# A helical minibinder against a DUF306 domain-containing protein

The starting design was an 85-residue helical minibinder that rested its second and third helices against a largely loop-built surface of the target, a DUF306 domain-containing protein from *Pacificitalea manganoxidans*. All structures and binding outcomes described here are predictions, with no experimental measurement behind them.

Target sequence: MYEFAPTGGVCLRRVFGVGRCRLAAAAIMVLAGSAISVQAEKTLSEFAGNQSEWVLVAIDGAPAPDGVTLTFPVPNRISGQGPCNSYSAQIVAPFPWFSLAGITATRMVCPALEAEQRYFSILEHMSAVELNGASMTLTGAGESLRYRAR

Starting binder: QEKRRELERLLRELEEKKRTGKITEEMLFEIFMDIEEIIYSILRGIDPKDEHARKVLRMYQKQKRKPKFNSKELIELIKEILKLV

Backbone model:
């Protein structure tokens, strides 16, 4: 039967949306709730979590501001001390990829605010992580952040 | 192959709507949300040293931080994702 469908482009979009909605709703979200591990891929925190605190030691190979830290309080989350403010972010990419959903931070004003803005700007562009003993290196957008376990 | 066909349909729709001037912000936002999960699913199966996959993640992160989506950039992103599948 030939259907009257003079706007076929809209039909393609509708079919795609329906198919995507059913696939996304049914398969993936249900599995997350059961901790069925699926023999789950290890998260960055599982590889790095034996270390209580990571201290930033270099930005692009140059010495970092003092006192900047990064921790893994729970799976897929980072927290730490920036140059001025404490911060946290959700990790949304699977290890060994690295991607943050956004950085939230306290809003203190201090002399190191420019250094903090630079640190957060670099951190939110990281895309991969390498662990080598007590050293952790984030890379992305032609920049690098290197940390050492304390 | 299901992710590949889905991306190809999205790409064709975007290119057609761009050519006819019918692209809207809501359409771009919805498409971006659709491909976000596809990207992370694909990255799970790819070595992080793969230069192309790194490029795709950077393109995605850059677009995610912009206040508004650009149809040209989203088309380019989908084309690069298709090379991974």
């Amino acid at each position: 039967m030939y259907e009257f469908a003079p706007t076929g482009g809209v039909c393609l979009r509708r079919v795609f949306g329906v198919g995507r909605c059913r696939l996304a709703a049914a398969a993936i979200m249900v599995l997350a709730g059961s901790a069925i591990s699926v023999q789950a891929e290890k998260t960055l925190s599982e590889f790095a979590g034996n270390q209580s605190e990571w201290v930033l030691v270099a930005i692009d190979g140059a010495p970092a501001p003092d006192g900047v830290t990064l921790t893994f309080p729970v799976p897929n989350r980072i927290s730490g001390q920036g140059p001025c403010n404490s911060y946290s972010a959700q990790i949304v990419a699977p290890f060994p990829w690295f991607s943050l959903a956004g950085i939230t931070a306290t809003r203190m004003v201090c002399p190191a605010l420019e250094a903090e803005q630079r640190y957060f700007s670099i951190l939110e562009h990281m895309s991969a992580v390498e662990l080598n003993g007590a050293s952790m290196t984030l890379t992305g957008a032609g920049e690098s952040l290197r940390y050492r376990a304390r | 192959q299901e992710k590949r066909r889905e991306l190809e349909r999205l790409l064709r729709e975007l290119e057609e709507k761009k050519r006819t001037g019918k692209i809207t912000e809501e359409m771009l936002f919805e498409i971006f949300m659709d491909i976000e999960e596809i990207i992370y699913s694909i990255l799970r199966g790819i070595d992080p040293k793969d230069e192309h996959a790194r490029k795709v993640l950077r393109m995605y992160q850059k677009q995610k931080r912009k206040p508004k989506f650009n149809s040209k950039e989203l088309i380019e992103l989908i084309k690069e994702i298709l090379k991974l599948v």

On binder helix 2, Y40 lay against target V92, A93 and P94, and R44 formed a salt bridge with target E41. Binder L43, P48, A53, R54 and L57 surrounded target W97, which also made backbone hydrogen bonds with binder L43 and I46. On helix 3, Q61 hydrogen-bonded to target S99 and the M126 backbone, and R65 to target H125 and the E124 backbone. Each mutant was built on the best design so far, the incumbent, and compared with it.

## The central contacts of helices 2 and 3

In terms of predicted binding, Y40S/Q61N was a step backward from the starting design. The mutant could not be placed reliably on the target. Serine gave up the ring that had covered target V92 to P94, and the shorter asparagine may not have reached target S99 and M126. Either replacement could have been responsible.

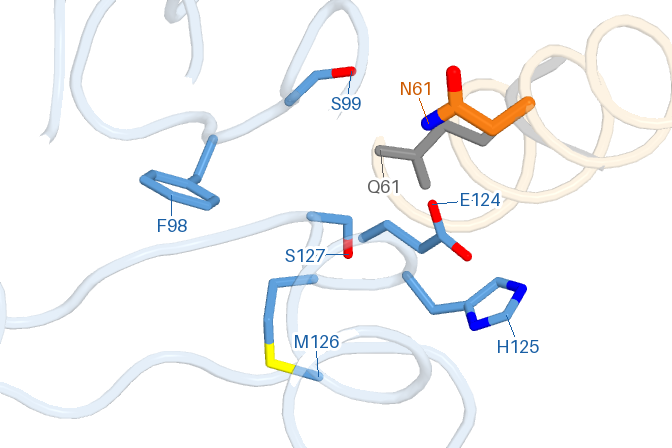
Q61N near target S99 and M126, with the mutant laid onto the earlier pose; the old side chain is gray, the new one orange and target residues blue. In every panel, a dashed line is a polar contact in that particular model; the text follows the consensus of the predictions, so the two can differ.

With Y40F included, the binder was expected to outbind the incumbent by a wide margin, and the replacement was kept. The ring still covered target V92, A93 and P94, while a shift in pose brought binder K64 against target A101. This nonpolar patch probably suited a ring with no hydroxyl to desolvate.

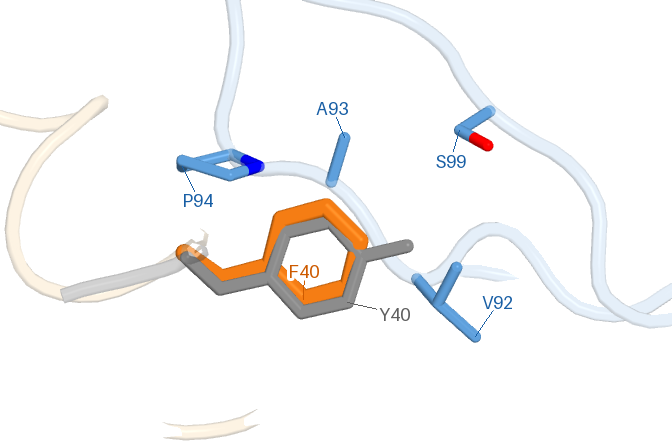
Y40F beside target V92, A93 and P94.

According to the prediction, L43I/L57S made the binder far worse at holding the target. No dependable binding arrangement emerged. Both leucines had pressed against target W97, so a differently branched isoleucine and a small polar serine plausibly spoiled the fit around its indole ring.

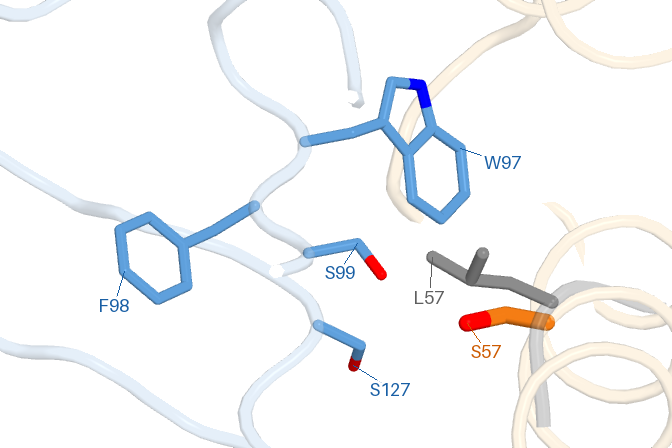
L57S near target W97 and S127, with the mutant laid onto the earlier pose.

In the L43A/D47G/Y60F/R65M mutant, the modelled hold on the target was much weaker. Its position was uncertain. Alanine removed most of a side chain that had lain on target W97, and methionine could not reproduce arginine's hydrogen bond to target H125. Binder D47 and Y60 had only grazed the target, though their replacements could not be excluded as causes.

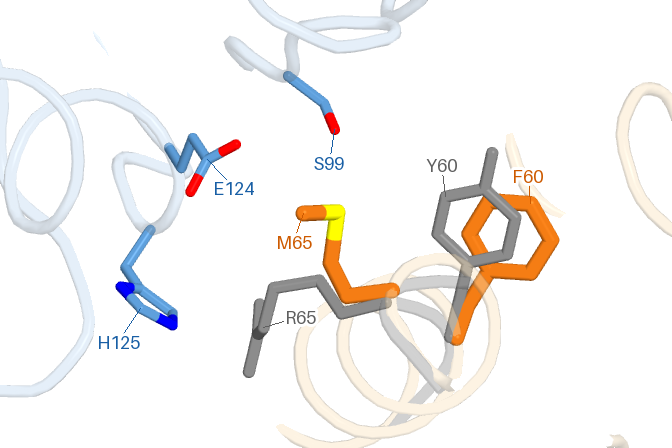
R65M and Y60F near target S99 and H125, with the mutant laid onto the earlier pose.

With Q61E/R65K, the binder was predicted to bind far less tightly. Again no credible complex formed. Glutamate lacks the amide donor that glutamine could offer the target M126 backbone, and lysine is shorter than the arginine that had reached target H125. Even these conservative replacements may have upset the hydrogen-bond geometry.

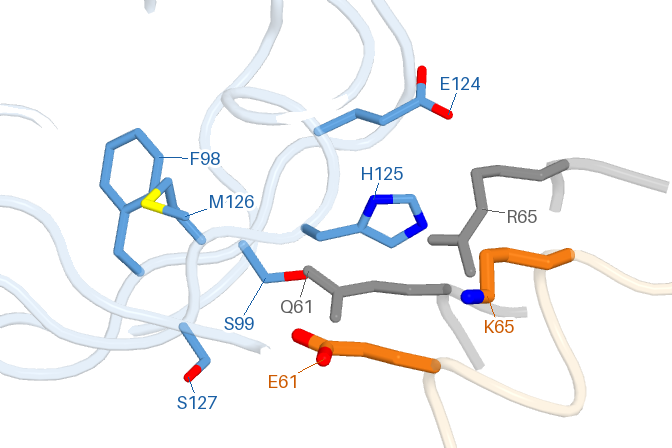
Q61E and R65K near target S99, H125 and M126.

## Helix 3 and the neighbouring face of helix 2

For predicted binding, L57F/K64R was an improvement, and it became the incumbent. Leucine had touched target W97 and S127, whereas phenylalanine also reached A93, F98 and S99. Binder R64 only brushed target V92 and A101. As the pose adjusted, binder E37 gained a salt bridge to target R20, and binder P48 met target A128. The broader ring was the likelier contributor, although it was not tested alone.

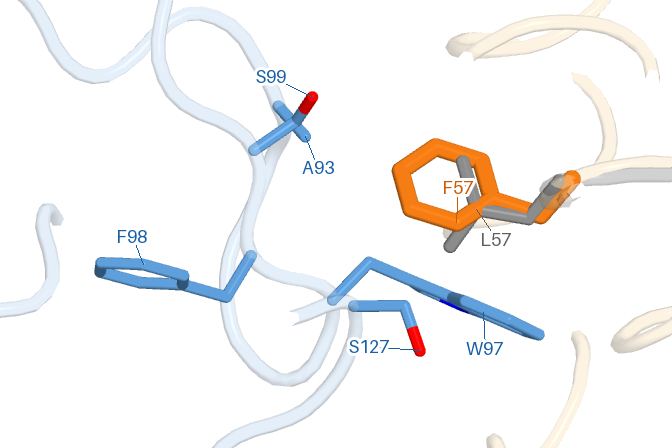
L57F among target A93, W97, F98, S99 and S127, with the old binder laid onto the new pose.

Carrying I31A/F40V/R58K/R65M, the binder was expected to fall far short of the incumbent. It found no well-defined place on the target. Binder I31 and R58 had made no lasting contact, so suspicion fell on valine, probably too small to cover target V92 to P94, and on the loss of arginine's bond to target H125.

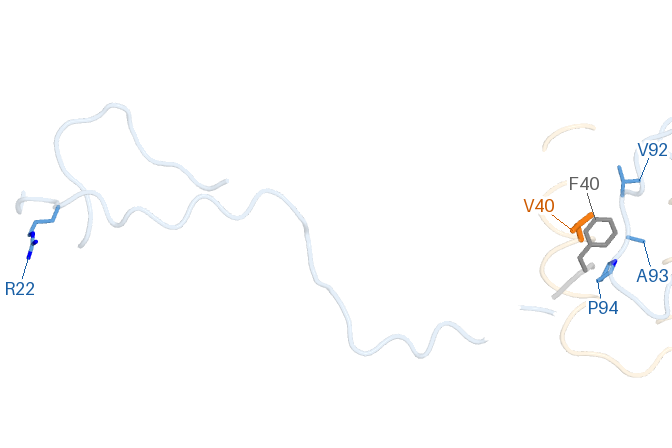
F40V near target V92, A93 and P94.

The prediction was that Y60F/R64K made the binder much worse at holding the target. Both original residues had touched it only lightly, which left the size of the loss poorly explained. The pose moved, however, breaking the salt bridge from binder E37 to target R20 and the packing of binder R65 on target H125.

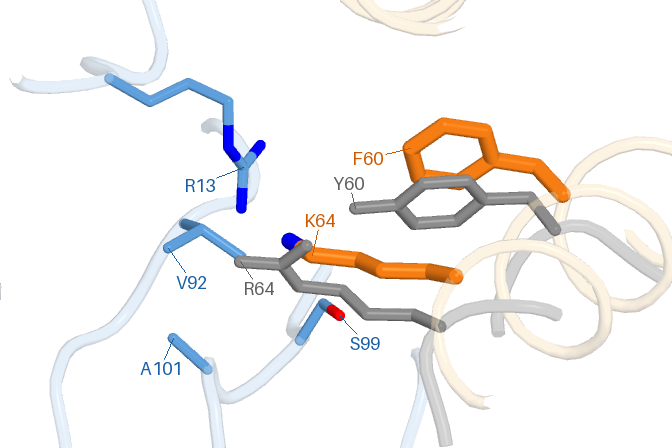
R64K and Y60F near target V92, S99 and A101.

In the E30D/M33R/D34Y/R64F mutant, the computed hold was weaker. Binder F64 settled against target V92, but tyrosine could not keep the salt bridge that binder D34 had made to target R20, and the bridge from binder E37 also disappeared. Positions 30 and 33 remained out of steady contact. The lost charge pairing may have outweighed the added packing.

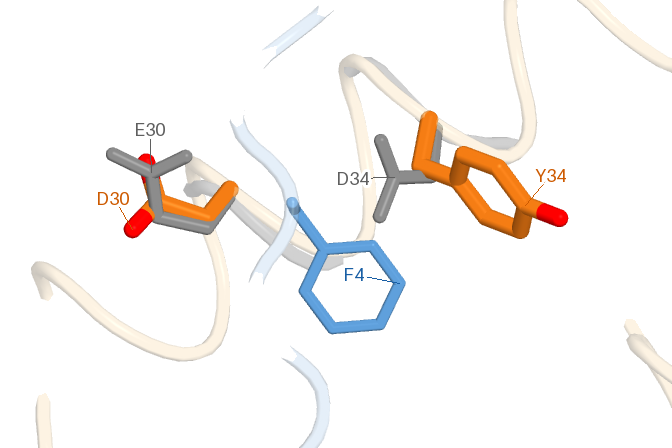
D34Y and E30D with target F4, the old binder laid onto the new pose.

With E37D/L43M/A53Q/F57L, modelled binding was far less tight. The mutant had no trustworthy placement. Aspartate shortened the binder's reach toward target R20, and the other replacements all altered the lining around target W97, where glutamine may have crowded a space that alanine had fitted.

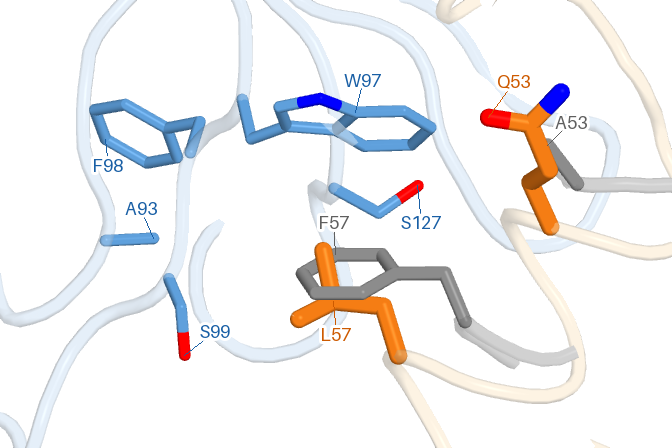
F57L and A53Q near target W97, F98 and S127.

F57A was a large step backward in predicted binding. The complex could no longer be modelled with assurance. This single replacement removed the ring spanning target A93, W97, F98, S99 and S127, indicating that the interface depended on bulk at binder position 57.

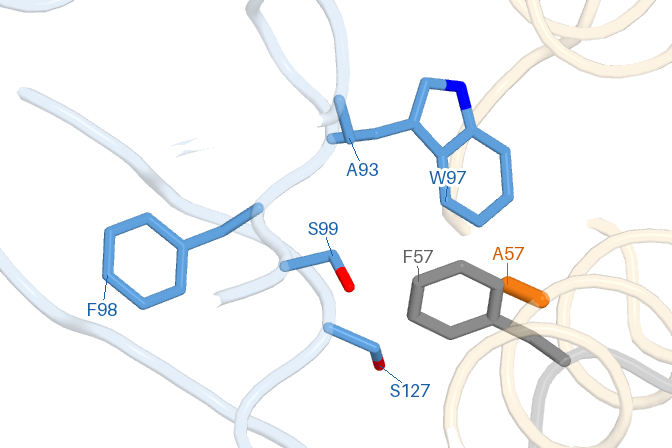
F57A near target A93, W97, F98, S99 and S127.

With F29Y/A53S/R54Q/R65E in place, the binder was expected to underperform the incumbent. Binder Y29 lost phenylalanine's contact with target R13, E65 kept only a faint touch on target H125, and the bridge from binder E37 to target R20 opened. Binder S53 and Q54 stayed against target W97, and Q54 added a hydrogen bond to target S127, which apparently did not compensate.

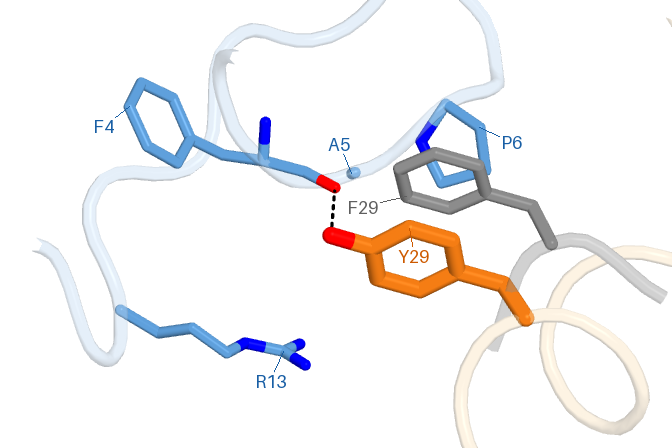
F29Y near target F4, P6 and R13.

## Helix 1, the interface rim and the W97 pocket

According to the prediction, Q1S/R9E/K17L/R54M made the binder better at holding the target, and all four replacements were carried forward. Only position 54 made steady contact, with methionine lying against target S127 as well as W97. In the shifted pose, binder E13 paired with target R13, binder I46 packed against target W97, and binder Q61 bonded to target S127. The bridge from binder E37 to target R20 was lost and so seemed dispensable. An uncharged side chain beside the indole, or a more negative binder near the target's arginines, could have explained the gain.

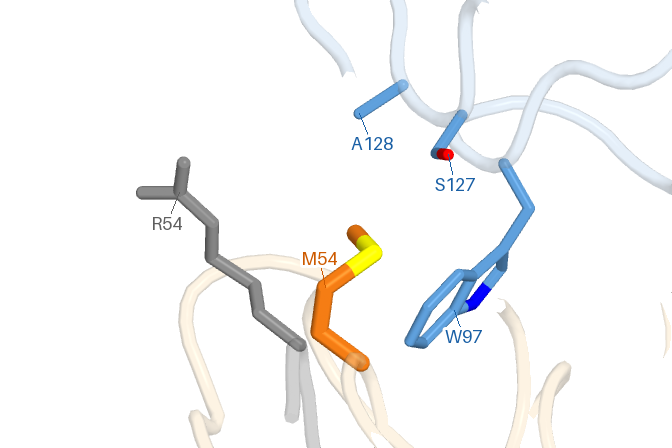
R54M beside target W97, S127 and A128.

In the E26V/E30L mutant, the predicted hold was essentially unchanged, so the incumbent stayed. Both nonpolar side chains reached target F16, where the glutamates had made no lasting contact, but this additional packing brought no evident benefit.

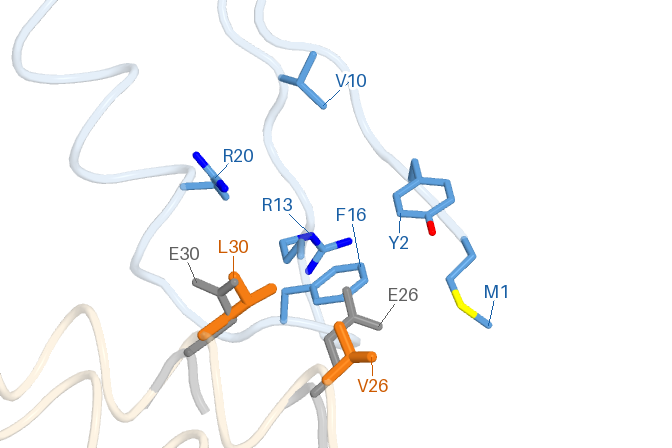
E30L and E26V near target R13, F16 and R20.

With E37D/F57L, the binder appeared in the model to bind less tightly. Position 37 had no steady contact before or after, whereas leucine retained target W97 and S127 but lost A93 and F98. Binder Q61 also lost its bonds to target S127 and the F98 backbone, and binder E13 parted from target R13. The ring may therefore have helped to position its neighbours.

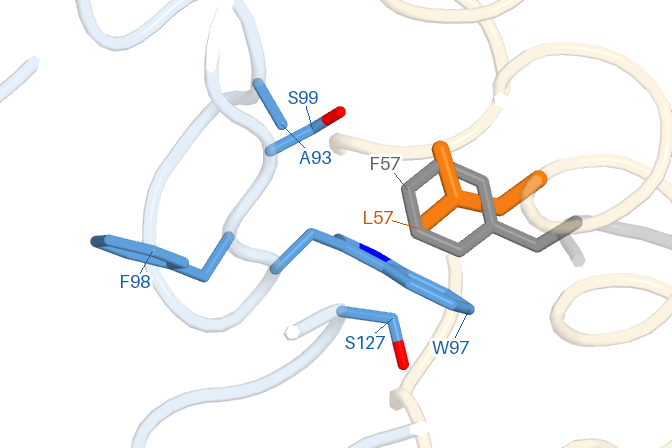
F57L among target A93, W97, F98 and S127.

In terms of predicted binding, R5E was neither a gain nor a loss, and it was not kept. Neither side chain engaged the target steadily, and reversing the charge at this helix 1 position made little difference.

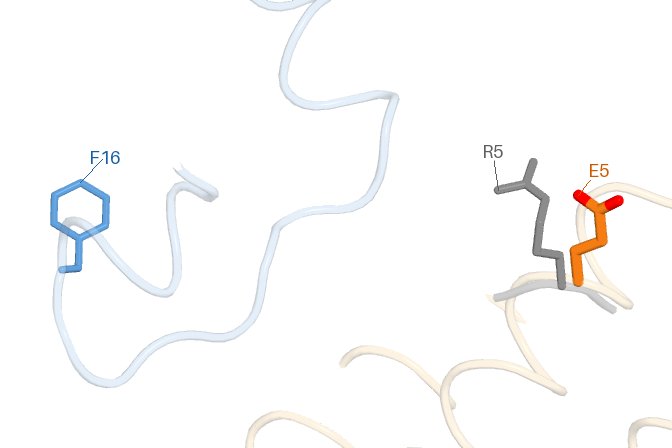
R5E with target F16.

With M33E included, the binder was expected to track the incumbent closely. The glutamate formed a salt bridge to target R13 that methionine could not, but binder E13 lost its own. The arginine seemed merely to have exchanged partners, and the incumbent was retained.

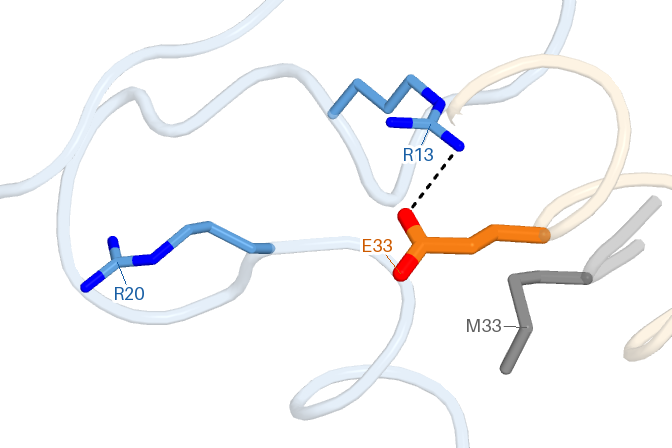
M33E near target R13 and R20.

By the prediction, E30D/P48N/R58Q/R64I left the binder no better or worse at holding the target, and it was set aside. Binder N48 kept proline's contacts with target P96 and W97 and bonded to the P96 backbone, but lost A128. Binder Q58 turned a glancing contact with target S127 into a hydrogen bond, I64 touched target V92 more lightly than arginine had, and D30 made no steady contact. The bridge from binder E13 to target R13 opened, so gains and losses may have cancelled.

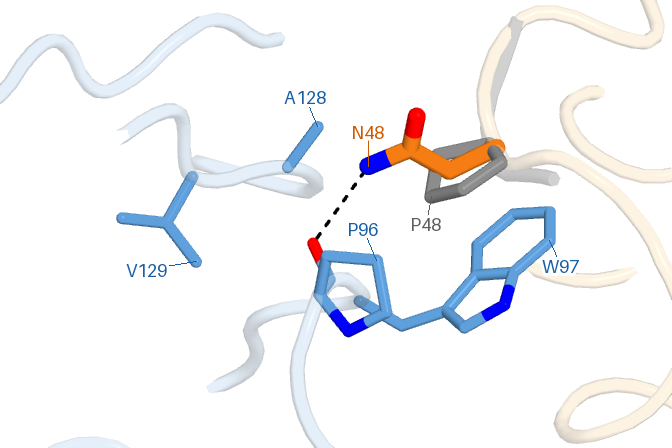
P48N beside target P96, W97 and A128, with the old binder laid onto the new pose.

In the E9Q/E26Q mutant, the computed hold was about the same, and the incumbent stood. Neither position contacted the target steadily as acid or amide, suggesting that these charges mattered little.

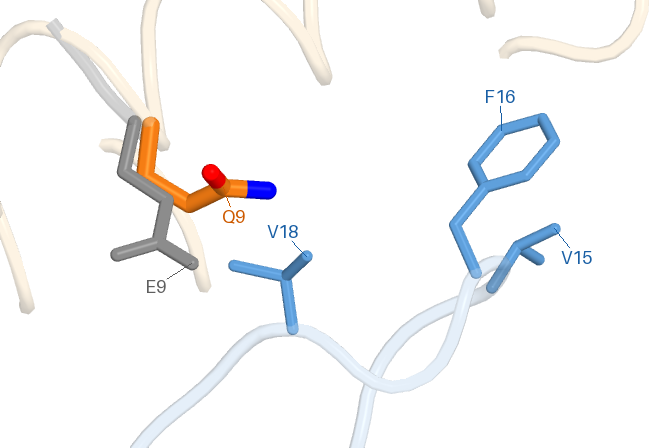
E9Q with target V15, F16 and V18.

## What the target wants from a binder

The best design combined Q1S/R9E/K17L/Y40F/R54M/L57F/K64R. It was predicted to bind far better than the starting design, with a confidently modelled interface.

Final binder: SEKRRELEELLRELEELKRTGKITEEMLFEIFMDIEEIIFSILRGIDPKDEHAMKVFRMYQKQRRKPKFNSKELIELIKEILKLV

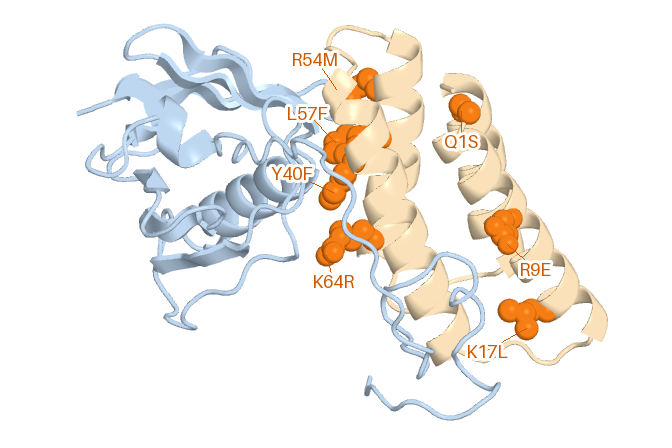
The final complex, with the target pale blue, the binder pale orange and side chains that differ from the start as orange spheres.

The predictions favored phenylalanine at binder position 40, over target V92 to P94, and at position 57, against target A93, W97, F98 and S127. They favored a mostly nonpolar enclosure for target W97, built from binder L43, I46, P48, A53 and M54, with backbone hydrogen bonds from L43 and I46. Beside it, binder Q61 supplied an amide for target S99, S127 and nearby backbone, and binder R65 a long hydrogen-bonding side chain for target H125. Every mutant altering position 43, 61 or 65 lost predicted binding, although always alongside other replacements.

At the rim, the final model paired binder R44 with target E41, binder K49 with target E130, and binder E13 and D34 with target R13. Further acidic residues or packing against target F16 offered no predicted advantage. The predictions argued against small side chains at binder positions 40 and 57 and against disturbing L43, Q61 or R65. They also suggested caution with Y60F, which appeared only in mutants with large losses.